A Nanobody Against an Actinomycete Helix-Turn-Helix Domain, Edit by Edit

Target, a helix-turn-helix domain-containing protein from Actinomycetes: MPADDHRVITRLEALLDERGMTLAALADATGVTVVNLSVLKNNRAKAIRFSTLTAICDALACEPGDVLVLG
Binder, the starting nanobody: QVQLQESGGGLVQAGDSLRLSCAASGRTSSIGNMGWFRQAPGKEREFVAGINWKIGVTHYADFVKGRFTISRDNVKNTVYLQMNSLKPEDTAVYYCAAIARRRRGRGGGTDIYWGQGTQVTVSS

Let us begin with the site. Helix-turn-helix domains are best known for binding DNA. The starting nanobody, numbered sequentially along the chain shown, met the target on a surface of mixed character: basic R19, acidic E18, D58, E63 and D66, and the less polar M21, A59 and L60. From CDR1, N33 lay against R19 and hydrogen-bonded to the backbone of L60. From CDR2, N52 and H59 hydrogen-bonded to the backbones of A59 and R19, H59 also touched M21, and K54 formed a salt bridge with D58. From CDR3, I99 rested on E18 and R19, R101 reached E63 and D66, and the backbone of G109 hydrogen-bonded to D66. Framework residue F47 covered R19 and G20. Every structure and every outcome here was computed, not measured, so each statement about binding is a prediction.

1. The first mutant carried one CDR1 edit, N33->I. It was predicted to boost binding by a large margin over the starting design, and it became the best design so far. The old asparagine had touched R19 and hydrogen-bonded to the backbone of L60. The new isoleucine gave up that hydrogen bond, kept R19, and lay against L60 and A61 as well. Elsewhere, I99 let go of E18 and R101 lost its salt bridge with D66. A likely reason for the gain is that an apolar side chain suits the apolar pair L60 and A61 better than a polar one does.

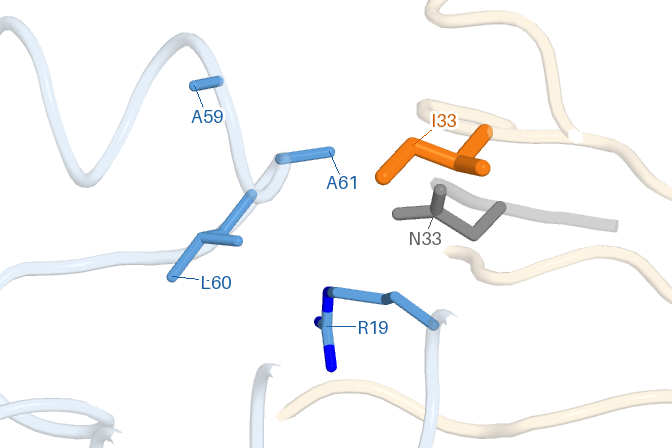
Close-up of N33->I, with the old side chain in gray, the new one in orange and target residues R19, A59, L60 and A61 in blue. In every panel, a dashed line is a polar contact in that particular model; the description keeps to bonds found in a majority of the models.

2. The next mutant combined I33->E in CDR1 with G108->M and G109->A in CDR3. By the model, it was far less likely to bind than the best design so far, which stayed as it was. I33 had been resting on R19, L60 and A61, G108 had only grazed D66, and the backbone of G109 had hydrogen-bonded to D66. The model gave no reliable placement for any of the three replacements. Glutamate brings a negative charge to a spot where isoleucine met apolar L60 and A61, which may have counted against it, but the three edits came together and none can be blamed alone.

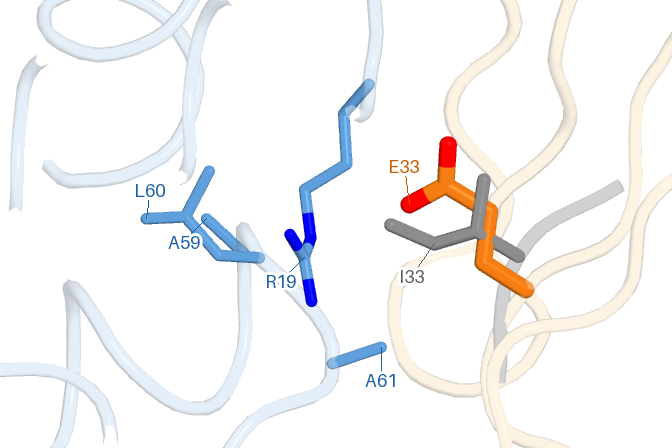
Close-up of I33->E, with target residues R19, A59, L60 and A61.

3. Another triple mutant followed: N52->S in CDR2, with I99->V and G108->V in CDR3. Set against the best design so far, it was expected to hurt binding badly, and it was not carried forward. N52 had hydrogen-bonded to the backbones of D58 and A59, whereas S52 made only slight contact with A59. V99 still lay against R19, as I99 had, and V108 gained contact with G65 and D66. I55 and V57 also reached A29, and H59 reached A25. The shorter serine's lost hydrogen bonds may have mattered more than these additions, though the trio does not let us separate the edits.

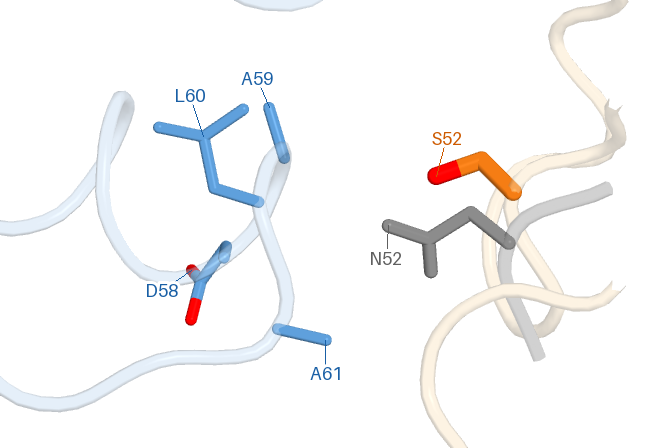
Close-up of N52->S, with target residues D58, A59, L60 and A61.

4. This mutant changed H59->D in CDR2, and G109->E and T110->W in CDR3. A large drop in binding was predicted relative to the best design so far, which remained in place. H59 had hydrogen-bonded to the backbone of R19 and rested on M21. G109 had used its backbone to hydrogen-bond to D66, and T110 had brushed R19, A61, C62 and D66. None of the new residues was placed with confidence. One plausible problem is charge, since E109 would put a second acid near D66, but the shares of the three edits remain unknown.

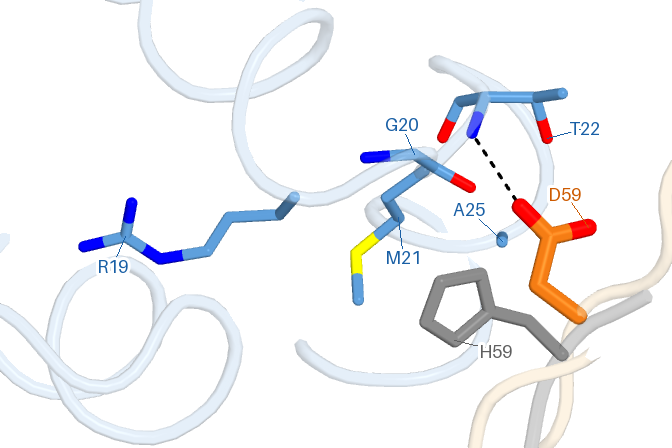
Close-up of H59->D, with target residues R19, G20, M21, T22 and A25.

5. Next came a single CDR1 edit, G32->V. The model made this mutant far less likely to bind than the best design so far, so G32 was kept. The glycine had only skimmed A61, while the valine settled fully against it. At the same time, neighboring I33 lost its contact with L60. The added bulk at position 32 may have disturbed I33, so that a contact gained at one residue cost a contact at the next.

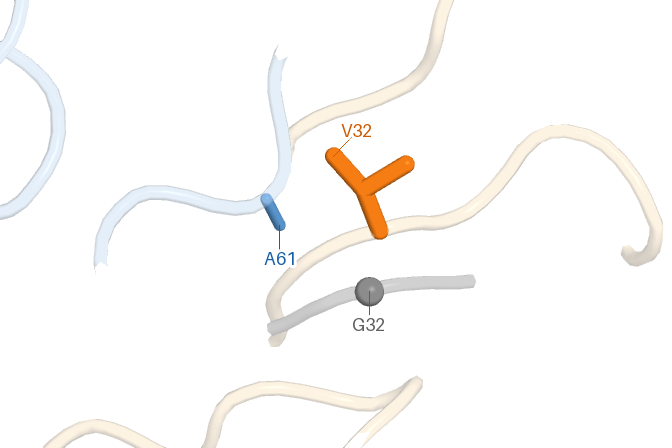
Close-up of G32->V, with target residue A61.

6. The same position was then given a long, charged side chain, G32->K. Again the mutant was expected to hurt binding greatly when compared with the best design so far, and the glycine stayed. Its light touch on A61 was replaced by a lysine that the model could not place reliably, so the contacts explain little here. Valine and lysine differ in charge and polarity but are both much larger than glycine, which suggests that size was the shared difficulty.

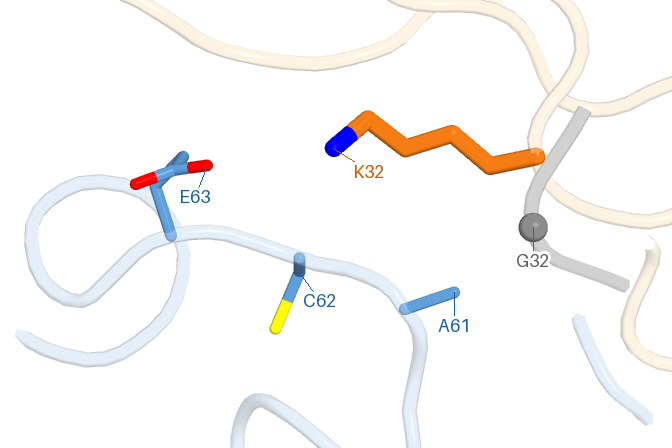
Close-up of G32->K, with target residues A61, C62 and E63.

7. The next mutant carried one CDR3 edit, T110->Y. It was predicted to improve binding clearly over the best design so far, and took its place. T110 had made only marginal contact with R19, A61, C62 and D66. Y110 rested on L15, E18, R19 and D66, and hydrogen-bonded to E18. Tyrosine probably suited this mixed patch because it offers both a broad aromatic ring and a polar hydroxyl, where threonine is small.

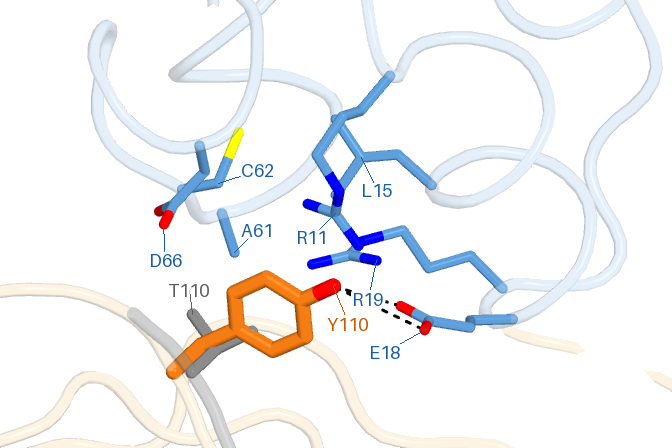
Close-up of T110->Y, with target residues R11, L15, E18, R19, A61, C62 and D66.

8. With Y110 now in place, the edit I99->T was tried in CDR3. A steep fall in binding was predicted against the best design so far, and I99 was retained. The isoleucine had been lying against R19; the threonine hardly met it, and Y110 lost its own contact with R19. Threonine is smaller and more polar than isoleucine, so it may have left this part of the interface poorly filled.

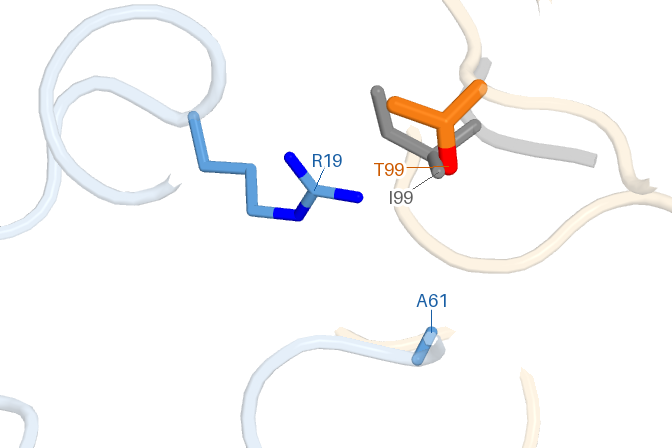
Close-up of I99->T, with target residues R19 and A61.

9. R101->I was a CDR3 edit that removed a positive charge. The model saw about the same binding as in the best design so far, so the mutant was not carried forward. R101 had formed a salt bridge with E63. I101 lost that and lay against A61 instead, while Y110 gained a hydrogen bond to R11. The new contacts may have offset the lost charge pairing.

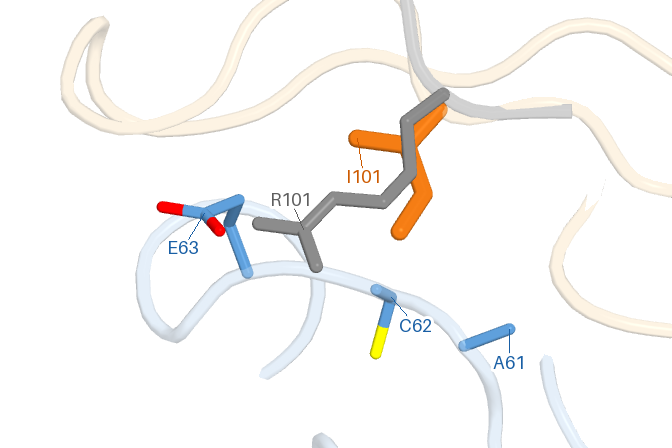
Close-up of R101->I, with target residues A61, C62 and E63.

10. In CDR2, N52->W replaced a modest polar side chain with a large aromatic one. The mutant was less likely to bind, by the model, than the best design so far, and N52 was kept. The asparagine had hydrogen-bonded to the backbones of D58 and A59. The tryptophan kept only the bond to A59, but spread over M21, A25, A29 and A59. R101 also gained a salt bridge with D58, and Y110 moved from R19 to C62. More contacts therefore came with a worse prediction, which the contacts do not explain; the sheer size of tryptophan may have carried a cost that they do not show.

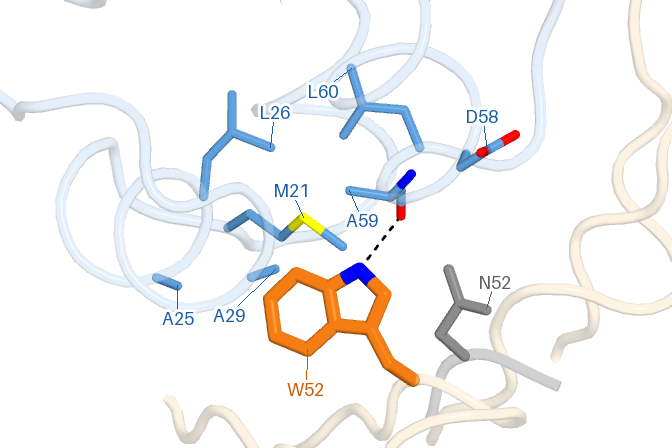
Close-up of N52->W, with target residues M21, A25, L26, A29, D58, A59 and L60.

11. Three edits came together in the next mutant: K54->L and I55->L in CDR2, and R104->P in CDR3. It was expected to help binding, by a clear step over the best design so far, and all three edits were carried forward. K54 had held a salt bridge with D58; L54 kept touching D58 without it. I55 had rested on A59, and L55 covered both D58 and A59. R104 had made no lasting contact with the target, and P104 just reached E63. R101 gained contact with C62, while Y110 gave up R19. The contacts do not say which edit brought the gain, only that the salt bridge from position 54 could be given up in this combination.

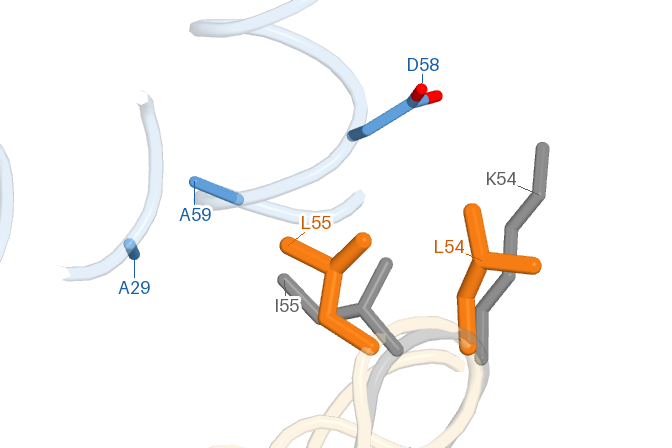
Close-up of I55->L and K54->L, with target residues A29, D58 and A59.

12. One of those CDR2 positions was changed again, this time alone, with L55->V. Predicted binding was essentially unchanged from the best design so far, and L55 stayed. V55 touched D58 and A59 just as the leucine had. L54 gained A61 and V57 gained A29, but I33 lost R19 and G109 lost its backbone hydrogen bond to D66. Leucine and valine are both apolar, which may be why the exchange made so little difference.

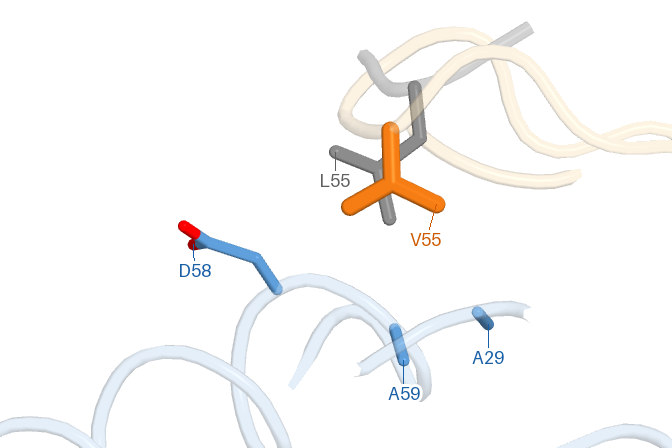
Close-up of L55->V, with target residues A29, D58 and A59.

13. CDR3 position 99 came up again with I99->S. This mutant was predicted to diminish binding severely next to the best design so far, and was set aside. I99 had lain against R19, whereas S99 hydrogen-bonded to it. R101 meanwhile lost its hydrogen bonds to the backbones of C57 and C62. A polar link to R19 evidently did not make up for the rest in the prediction, perhaps because serine lacks isoleucine's apolar bulk.

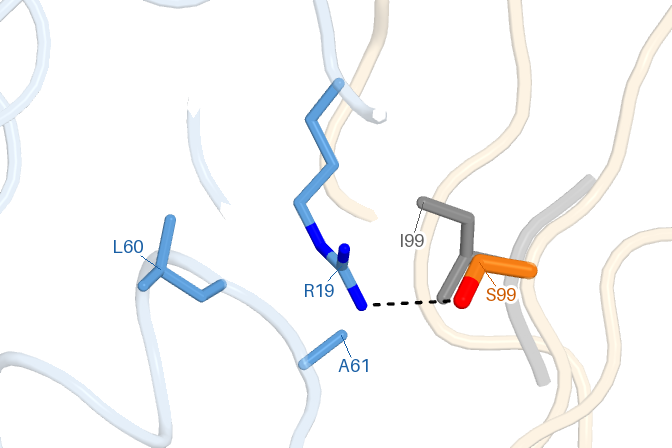
Close-up of I99->S, with target residues R19, L60 and A61.

14. The next mutant joined V57->S in CDR2 to R101->L and G108->K in CDR3. Its predicted binding fell far below that of the best design so far, which was left unchanged. V57 had only skimmed A29, and G108 had lightly met E63 and D66. R101 had been much busier, with hydrogen bonds to the backbones of C57 and C62, salt bridges with D58 and E63, and contact with A61 and C62. None of the replacements had a trustworthy placement. Leucine cannot form R101's salt bridges, which may have contributed, but the edits were not tested apart.

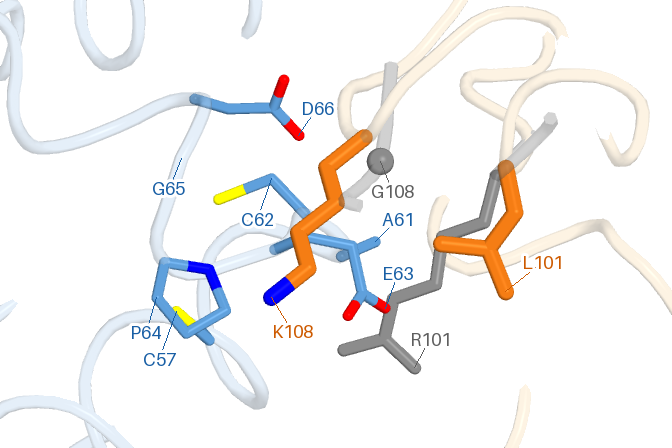
Close-up of R101->L and G108->K, the mutant laid onto the earlier design's pose, with target residues C57, A61, C62, E63, P64, G65 and D66.

15. Here the edits were I33->A in CDR1, with G108->Y and Y110->F in CDR3. The model rated the mutant far less likely to bind than the best design so far, so none was kept. I33 had covered R19, L60 and A61. G108 had made faint contact with E63 and D66. Y110 had hydrogen-bonded to R11 and E18 while resting on L15, E18 and D66. The model was unsure where all three new residues would sit. Alanine is smaller than isoleucine, and phenylalanine lacks tyrosine's hydroxyl; either loss could have hurt, and the combination cannot tell us which.

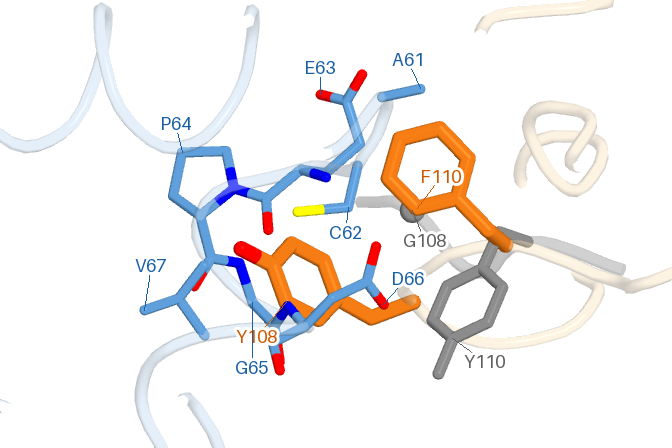
Close-up of Y110->F and G108->Y, the mutant laid onto the earlier design's pose, with target residues A61, C62, E63, P64, G65, D66 and V67.

16. I99->Q put a longer polar side chain into CDR3. Once more a large loss of binding was predicted relative to the best design so far, and I99 remained. The isoleucine's contact with R19 gave way to a glutamine with no dependable placement. Threonine, serine and glutamine differ in size, but all are more polar than isoleucine, so polarity is the likeliest common fault.

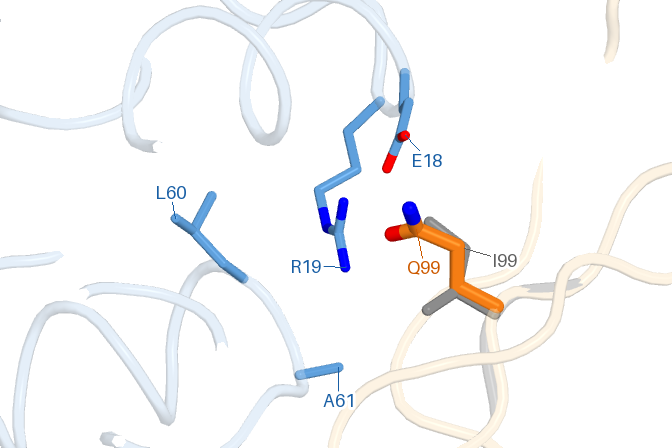
Close-up of I99->Q, the mutant laid onto the earlier design's pose, with target residues E18, R19, L60 and A61.

The overall best was therefore the mutant that joined K54->L, I55->L and R104->P to the earlier N33->I and T110->Y. It was predicted to bind far better than the starting nanobody, though whether it binds in reality is unknown.

Final design: QVQLQESGGGLVQAGDSLRLSCAASGRTSSIGIMGWFRQAPGKEREFVAGINWLLGVTHYADFVKGRFTISRDNVKNTVYLQMNSLKPEDTAVYYCAAIARRRPGRGGGYDIYWGQGTQVTVSS

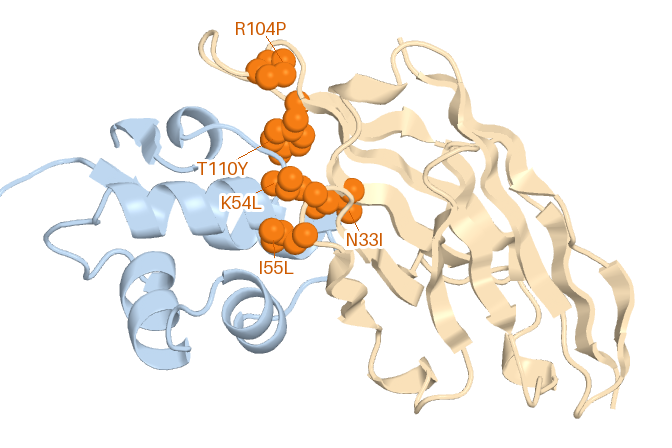
The whole final complex, with the target in pale blue, the binder in pale orange and the side chains that differ from the start as orange spheres.

So what does this target want from a binder? The predictions favor an apolar side chain at position 33, where isoleucine meets R19, L60 and A61, and a glycine beside it at 32, since both larger residues tried there did badly. They favor isoleucine at 99 against R19; threonine, serine and glutamine each fared badly alone, while valine was tried only in company. At 110 they favor tyrosine over threonine, for a ring and a hydroxyl among L15, E18, D66 and R11, although the loss of the hydroxyl was never tested by itself.

In CDR2, asparagine at 52 is favored for its hydrogen bonds to the backbones of D58 and A59. Tryptophan was worse there, and serine appeared only in a losing trio. Leucines at 54 and 55 sit well beside D58 and A59 in the predictions, and valine does about as well at 55. Position 101 is less settled: arginine meets D58 and E63, yet isoleucine was about as good in an earlier background, and leucine was tested only in a group.

H59, G108 and G109 were changed only in losing combinations, so keeping them is the cautious choice rather than a proven need. The things to avoid are polar replacements at 99, bulk at 32, and the assumption that more contacts must mean better predicted binding.